# Substitutions in a minibinder against a pyridoxamine 5'-phosphate oxidase-related protein

The target was a pyridoxamine 5'-phosphate oxidase-related, FMN-binding protein from Actinomycetes.

Target sequence: MTTTRDEPHGKLPADHIAFLSGRRLGHLVTLRPNGWPHISNVLYHVDADQPIIRISVTDDRVKVRNLRQDPRAVLHVDGPDGWTWLAAEGIAELSPVAAQPDDPTVDELAEIYRSIRGEDHPDWSEFRTAMVAEKRLVLRIHIRRTYGLLRR

Starting binder: MSSGGKITDADAAELAEALLDFVRESPPSADDPLRSLMDQIVFAMPTKEERDGLRKRFDEYMDYYRGR

A model of the two together, with the target as the first chain:
Amino acid sequence: MTTTRDEPHGKLPADHIAFLSGRRLGHLVTLRPNGWPHISNVLYHVDADQPIIRISVTDDRVKVRNLRQDPRAVLHVDGPDGWTWLAAEGIAELSPVAAQPDDPTVDELAEIYRSIRGEDHPDWSEFRTAMVAEKRLVLRIHIRRTYGLLRR
Amino acid sequence: MSSGGKITDADAAELAEALLDFVRESPPSADDPLRSLMDQIVFAMPTKEERDGLRKRFDEYMDYYRGR
């Protein structure tokens, strides 16, 4: 698949979602107050059946401050051969900052960890305590369109 | 990088060493992107010892540059 698809409220191309779901590393683009893009590396999770990118982030980082002012975000993902890539454009939503080990934010962070690692955390109680101590939250990007160059 | 798209212990360790090498030898001109990268690597590390170790070494290098 090599074409751009813009389906607001509709399905995104299945091969684009499959490409995103098969990777874990990307470049997140947010907009600074002065209009210049800010780019940072992220580990991400995408469910194969939902057009939502989920990223563990730490409160009060530039990417988080940018998204609180302007929720437009793009995740850029490279393929393995230097020619293949995809951009997922969407609107960001931020969870509450993890406040208690058993809150819903930490539940969601645990699922992101499992996706990224492909296995359970060796000590979930310690993981949950760490999420609160690190002031983690979930960045959700509700994907509106995708575009790029995929190889078949 | 990782087989099947998953991040392994070896991947996290390799990224951590690359980050620390860069910070040790680079002037402090991109502190936020580097701290954000540290956050992502830490999230993928399974043991508290590894996470605390990376954070401590990263903070020591960044504090050195801020104190110059």

All structures and binding changes described here were computed, and none was observed experimentally.

## Helix 2 and the flanking segments

In this binder, G4->L + F43->Y + P46->T was predicted to reduce binding sharply. Binder F43, on helix 2, had occupied a largely hydrophobic pocket formed by target S56, L109, I112, Y113, I116, F127, M131 and R136. Of the two loop residues, G4 had grazed target G22, while P46 had lain against target P122 and made a backbone hydrogen bond to H121. The added hydroxyl may have suited the pocket poorly, but the variant could not be placed reliably.

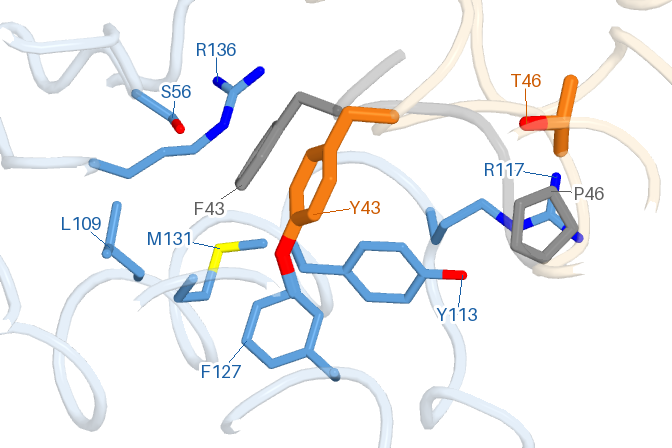
F43->Y and P46->T near target Y113, R117 and F127, with old side chains in gray, new ones in orange and target residues in blue. In every panel, a dashed line is a polar contact in that particular model; the description keeps to bonds found in a majority of the models.

For T8->E + F43->V + R55->Y, the computed verdict was much weaker binding than the working design, still the starting sequence. No dependable complex emerged. Binder T8 had made a backbone hydrogen bond to target R117, and R55, on helix 3, a salt bridge with target E134. Tyrosine could not keep that charge pair, and valine probably underfilled the pocket.

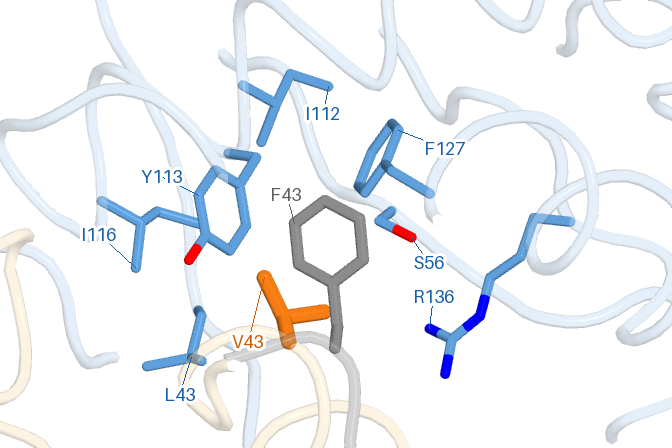
F43->V near target I112, Y113 and F127, with the variant laid onto the earlier pose.

Relative to the working design, G5->K + K6->R was expected to bind about equally and was not retained. In the N-terminal loop, K5 only brushed target G22 and R24, as glycine had. Binder R6 traded packing on target R24 for a hydrogen bond to the S115 backbone, but still held a positive charge near R24.

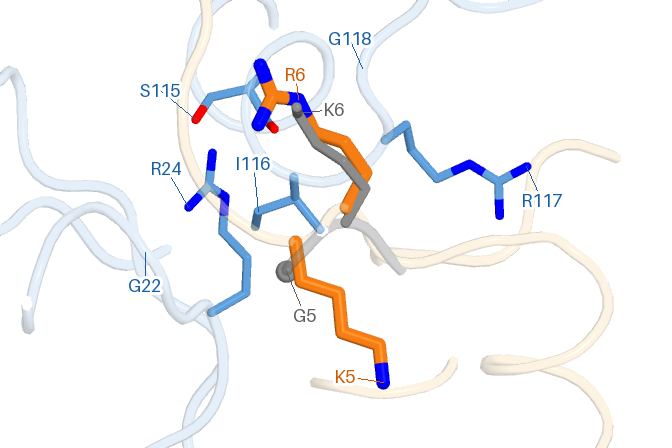
G5->K and K6->R near target G22, R24, S115 and R117.

Variant D32->N + R51->I behaved as a severely compromised binder in the prediction, with no settled position on the target. Binder D32, on helix 2, had rested against target V62, and R51, on helix 3, had paired with target E126. Isoleucine could not form that salt bridge, a plausible cost, although the asparagine may also have contributed.

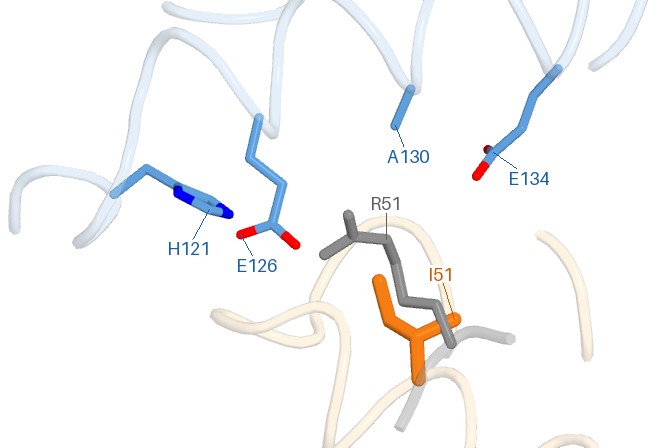
R51->I near target E126, A130 and E134.

D32->H + Q40->Y + R55->H was predicted to lower binding greatly. Binder Q40, on helix 2, had packed against target V42 and hydrogen-bonded to the backbone of strand residues L43 and S56. A bulky ring probably could not reproduce those bonds, and histidine, being mostly neutral, was a poor replacement for R55 opposite target E134. The placement was too uncertain to show new contacts.

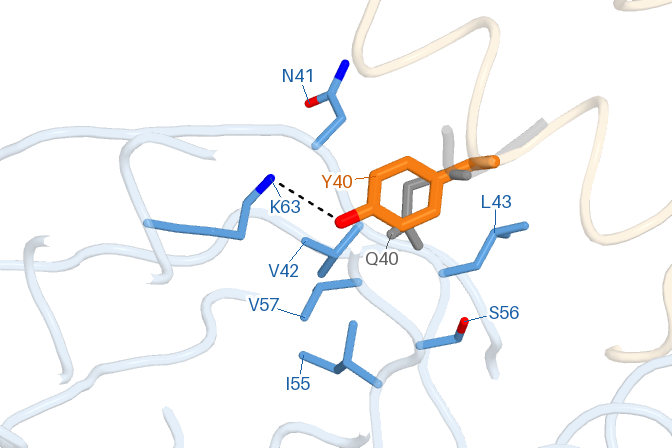
Q40->Y near target V42, L43 and S56.

The computed call for D32->S + P46->Q was essentially unchanged binding, and the working design stood. Binder S32 lost the contact with target V62. Binder Q46 kept the proline's contacts, and added packing on target R117 and a hydrogen bond to E119, while binder T8 lost its bond to R117. Either the gains offset the losses or these contacts mattered little.

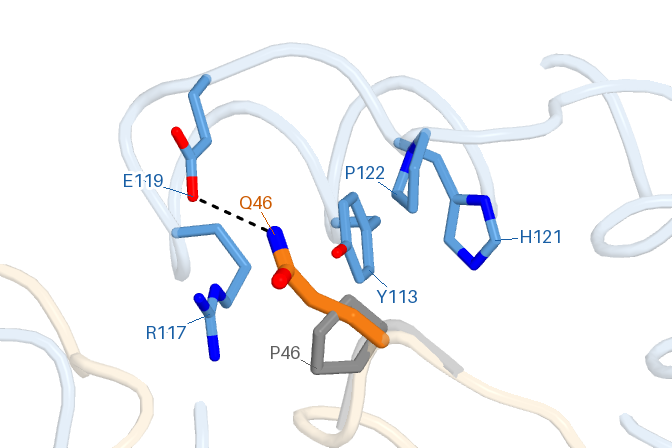
P46->Q near target R117, E119, H121 and P122.

Compared with the working design, Q40->E + P46->R was predicted to bind much the same and was set aside. Binder E40, nearly identical in shape to glutamine, packed on target V42 and L43 and kept the hydrogen bond to the L43 backbone, though not to S56. Binder R46 formed a salt bridge with target E119 but also approached the positive R117, which may have canceled the benefit.

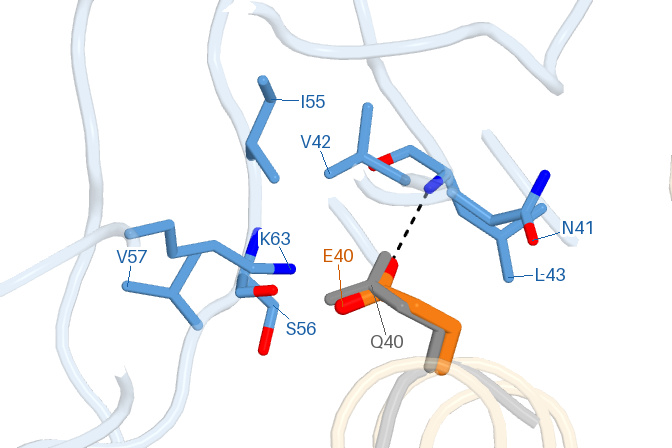
Q40->E near target V42, L43 and S56.

## The N-terminal segment and the target strands

Variant I7->Q + D9->E was modelled as a poorer binder. Binder I7, in the N-terminal loop, had packed against target R24, L43 and I116, with backbone hydrogen bonds to I116 and R117. Glutamine held none of these steadily, and neighboring K6 also lost contacts. Because E9, on helix 1, preserved the salt bridge with target R117, the loss of hydrophobic packing at position 7 seemed the likelier cause.

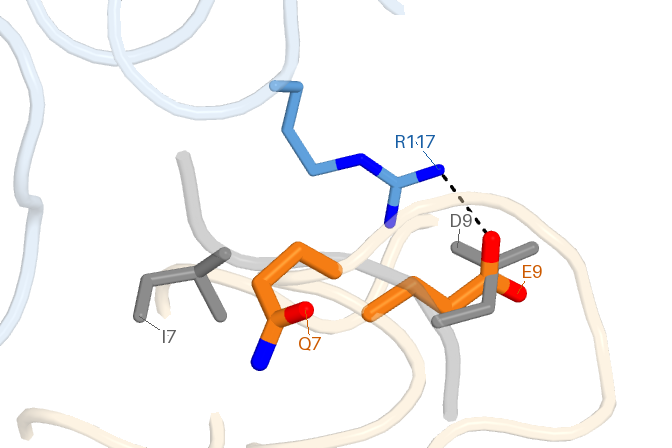
I7->Q and D9->E near target R117, with the old binder laid onto the new pose.

In this binder, G5->L + Q40->L was predicted to cut binding heavily, and no trustworthy complex was obtained. Binder G5 had scarcely reached the target and had accepted lysine earlier, so suspicion fell on position 40. Leucine there could offer packing but no side-chain hydrogen bonds to the target backbone.

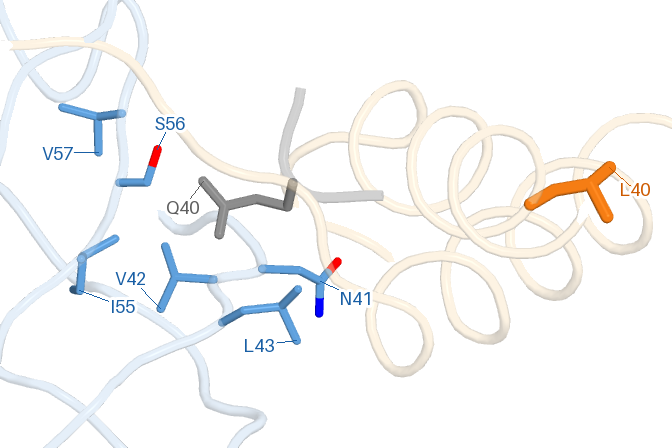
Q40->L near target V42, L43 and S56, with the variant laid onto the earlier pose.

For R35->D + Q40->V + R51->M, the prediction was greatly weakened binding, without a well-defined placement. Binder R35, on helix 2, had lain against target R61, so aspartate removed a pairing of like charges. However, valine lacked the reach and polarity of Q40, and methionine could not replace the salt bridge from R51 to target E126. The separate effects were unresolved.

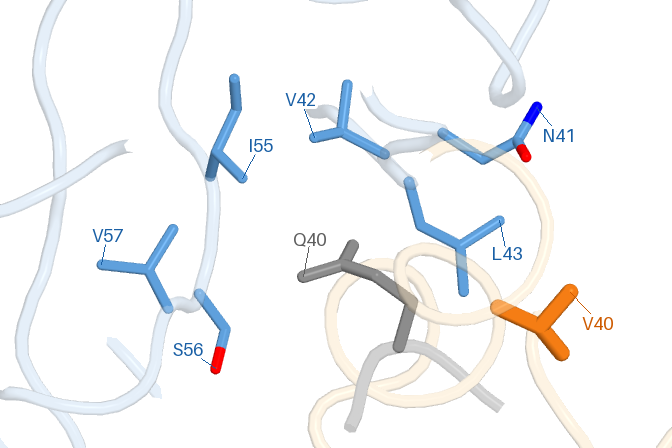
Q40->V near target V42, L43 and S56, with the variant laid onto the earlier pose.

Relative to the working design, T8->V + D9->E + P46->Y was expected to bind far worse, and its position on the target was uncertain. The old contacts did not readily explain this. Binder T8 had bonded through its backbone, E9 had previously kept the salt bridge to target R117, and position 46 had accepted glutamine and arginine. A rigid ring may have fitted less well beside target P122 than those flexible chains.

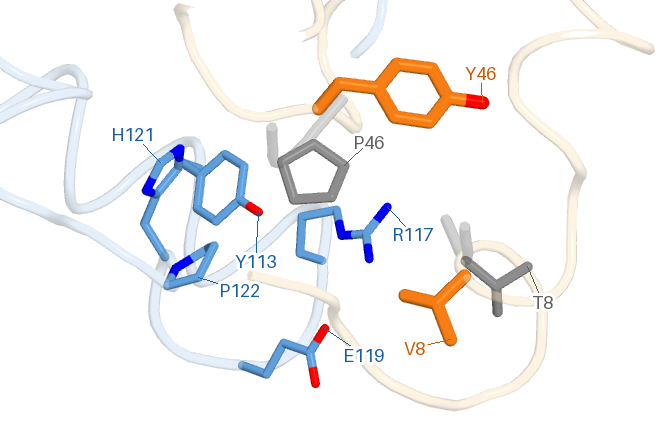
P46->Y and T8->V near target R117, H121 and P122, with the variant laid onto the earlier pose.

## Helix 2 around target H38 and R61

Variant R35->E + L37->F behaved as an improved binder in the prediction and became the working design. Binder E35 still packed on target R61, now without like-charge repulsion, although no salt bridge appeared. Binder F37 lost the leucine's contact with target N41. Nearby, binder D31 gained a salt bridge with target R32, plus packing and a backbone hydrogen bond with target H38. Charge relief was a plausible reason, but neither substitution was tested alone.

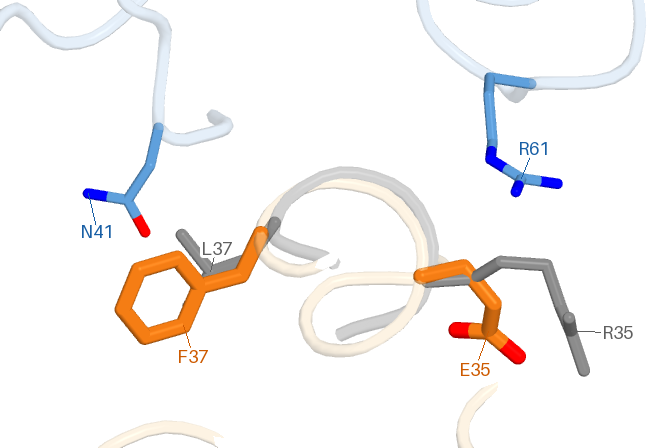
R35->E and L37->F near target N41 and R61.

In this new background, I7->D + D31->E + D32->L was predicted to reduce binding drastically. Binder D7 merely grazed target R24, giving up the packing on L43 and I116, and K6 lost its contacts too. Binder E31 no longer engaged target R32 or H38, and L32 lost the aspartate's packing and hydrogen bond with target V62. Two separate patches thus loosened together.

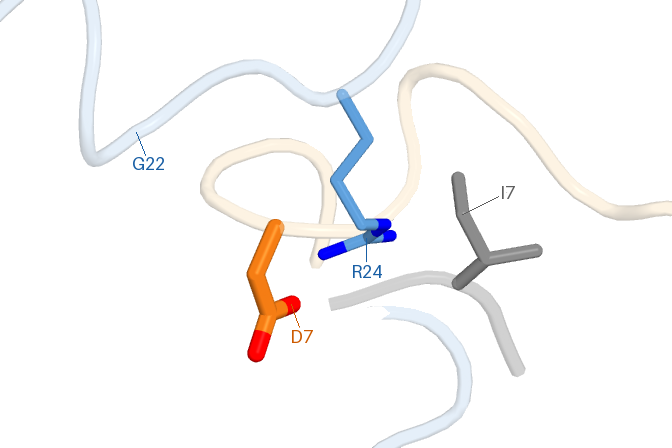
I7->D near target G22 and R24, with the old binder laid onto the new pose.

The computed call for E35->L + F43->Y was far weaker binding than the working design. Binder Y43 stayed in the pocket and hydrogen-bonded to the backbone of target L109 and Y113, but no longer packed on L109 or I116. Binder L35 still touched target R61, without a complementary charge, and binder D31 lost its contacts. The new hydrogen bonds may not have repaid the cost of burying a hydroxyl, though the leucine could share responsibility.

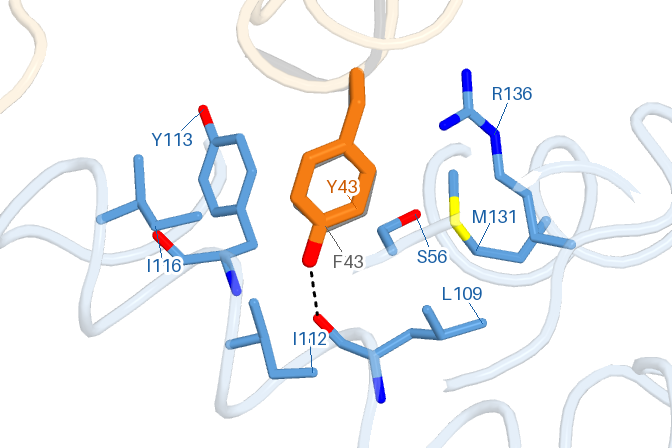
F43->Y near target L109, I112, Y113 and I116.

Relative to the working design, P33->Q + L34->A + M38->K was predicted to bind better, and all three helix 2 substitutions were carried forward. Binder Q33 hydrogen-bonded to the backbone of target I39, where proline had made no lasting contact. Position 34 remained out of contact, and K38, replacing a methionine that only brushed target R61, brought a like charge near it. Elsewhere, binder E35 formed a salt bridge with R61, D32 bonded to target H38 and F37 packed on target N41, while D31 lost its salt bridge. The helix may have seated more favorably overall.

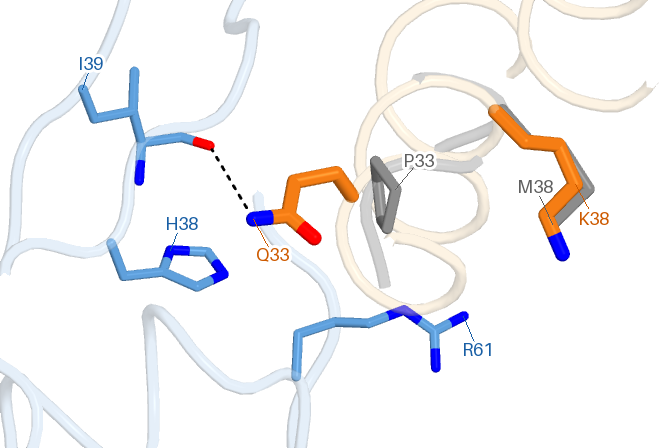
P33->Q and M38->K near target H38, I39 and R61.

Variant I7->D + S36->E was modelled as a weaker binder than the updated working design. Binder E36, on helix 2, reached further than the barely engaged serine, packing on target R61 and K63 and hydrogen-bonding to H38 and the backbone of V62 and K63. However, binder D7 made no stable contact, D9 lost its salt bridge with target R117, and D32 lost its bond to V62. Losing the isoleucine probably outweighed any gain.

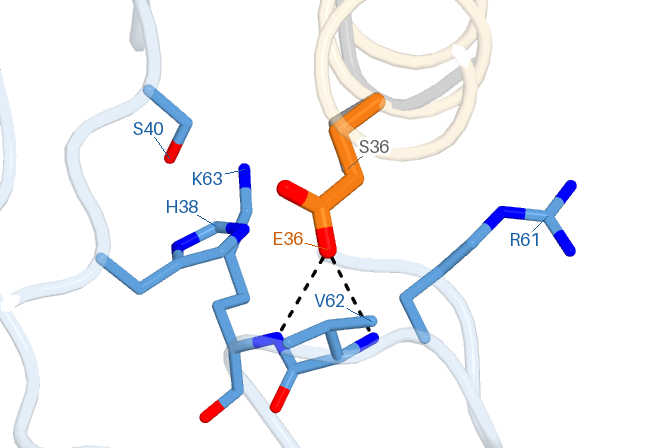
S36->E near target H38, R61, V62 and K63.

## The complete interface

The best design carried P33->Q + L34->A + R35->E + L37->F + M38->K. It had a confidently modelled interface and was predicted to bind far better than the start.

Final binder: MSSGGKITDADAAELAEALLDFVRESPPSADDQAESFKDQIVFAMPTKEERDGLRKRFDEYMDYYRGR

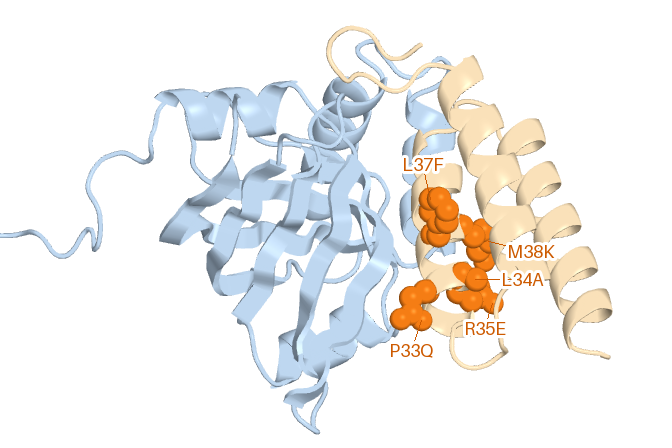
The whole final complex, with the target in pale blue, the binder in pale orange and side chains that differ from the start as orange spheres.

Since no substitution was made alone, the preferences at individual positions were inferred. The predictions favored phenylalanine at binder position 43, filling the hydrophobic pocket, and isoleucine at 7, against target L43 and I116. They favored glutamine or glutamate at 40 to hydrogen-bond with the strand backbone, and arginines at 51 and 55 opposite target E126 and E134.

Acidic side chains suited the target's arginines: binder D9 faced R117, while E35 and the unvaried D39 faced R61. Binder Q33 and D32 added hydrogen bonds, although serine was tolerated at 32, as were long, flexible polar residues at 5, 6 and 46.

The predictions argued against tyrosine or valine at 43, polar residues at 7, aliphatic or aromatic residues at 40, and removal of the positive charges at 51 and 55. New hydrogen bonds did not rescue designs that gave up packing at 7 or 43.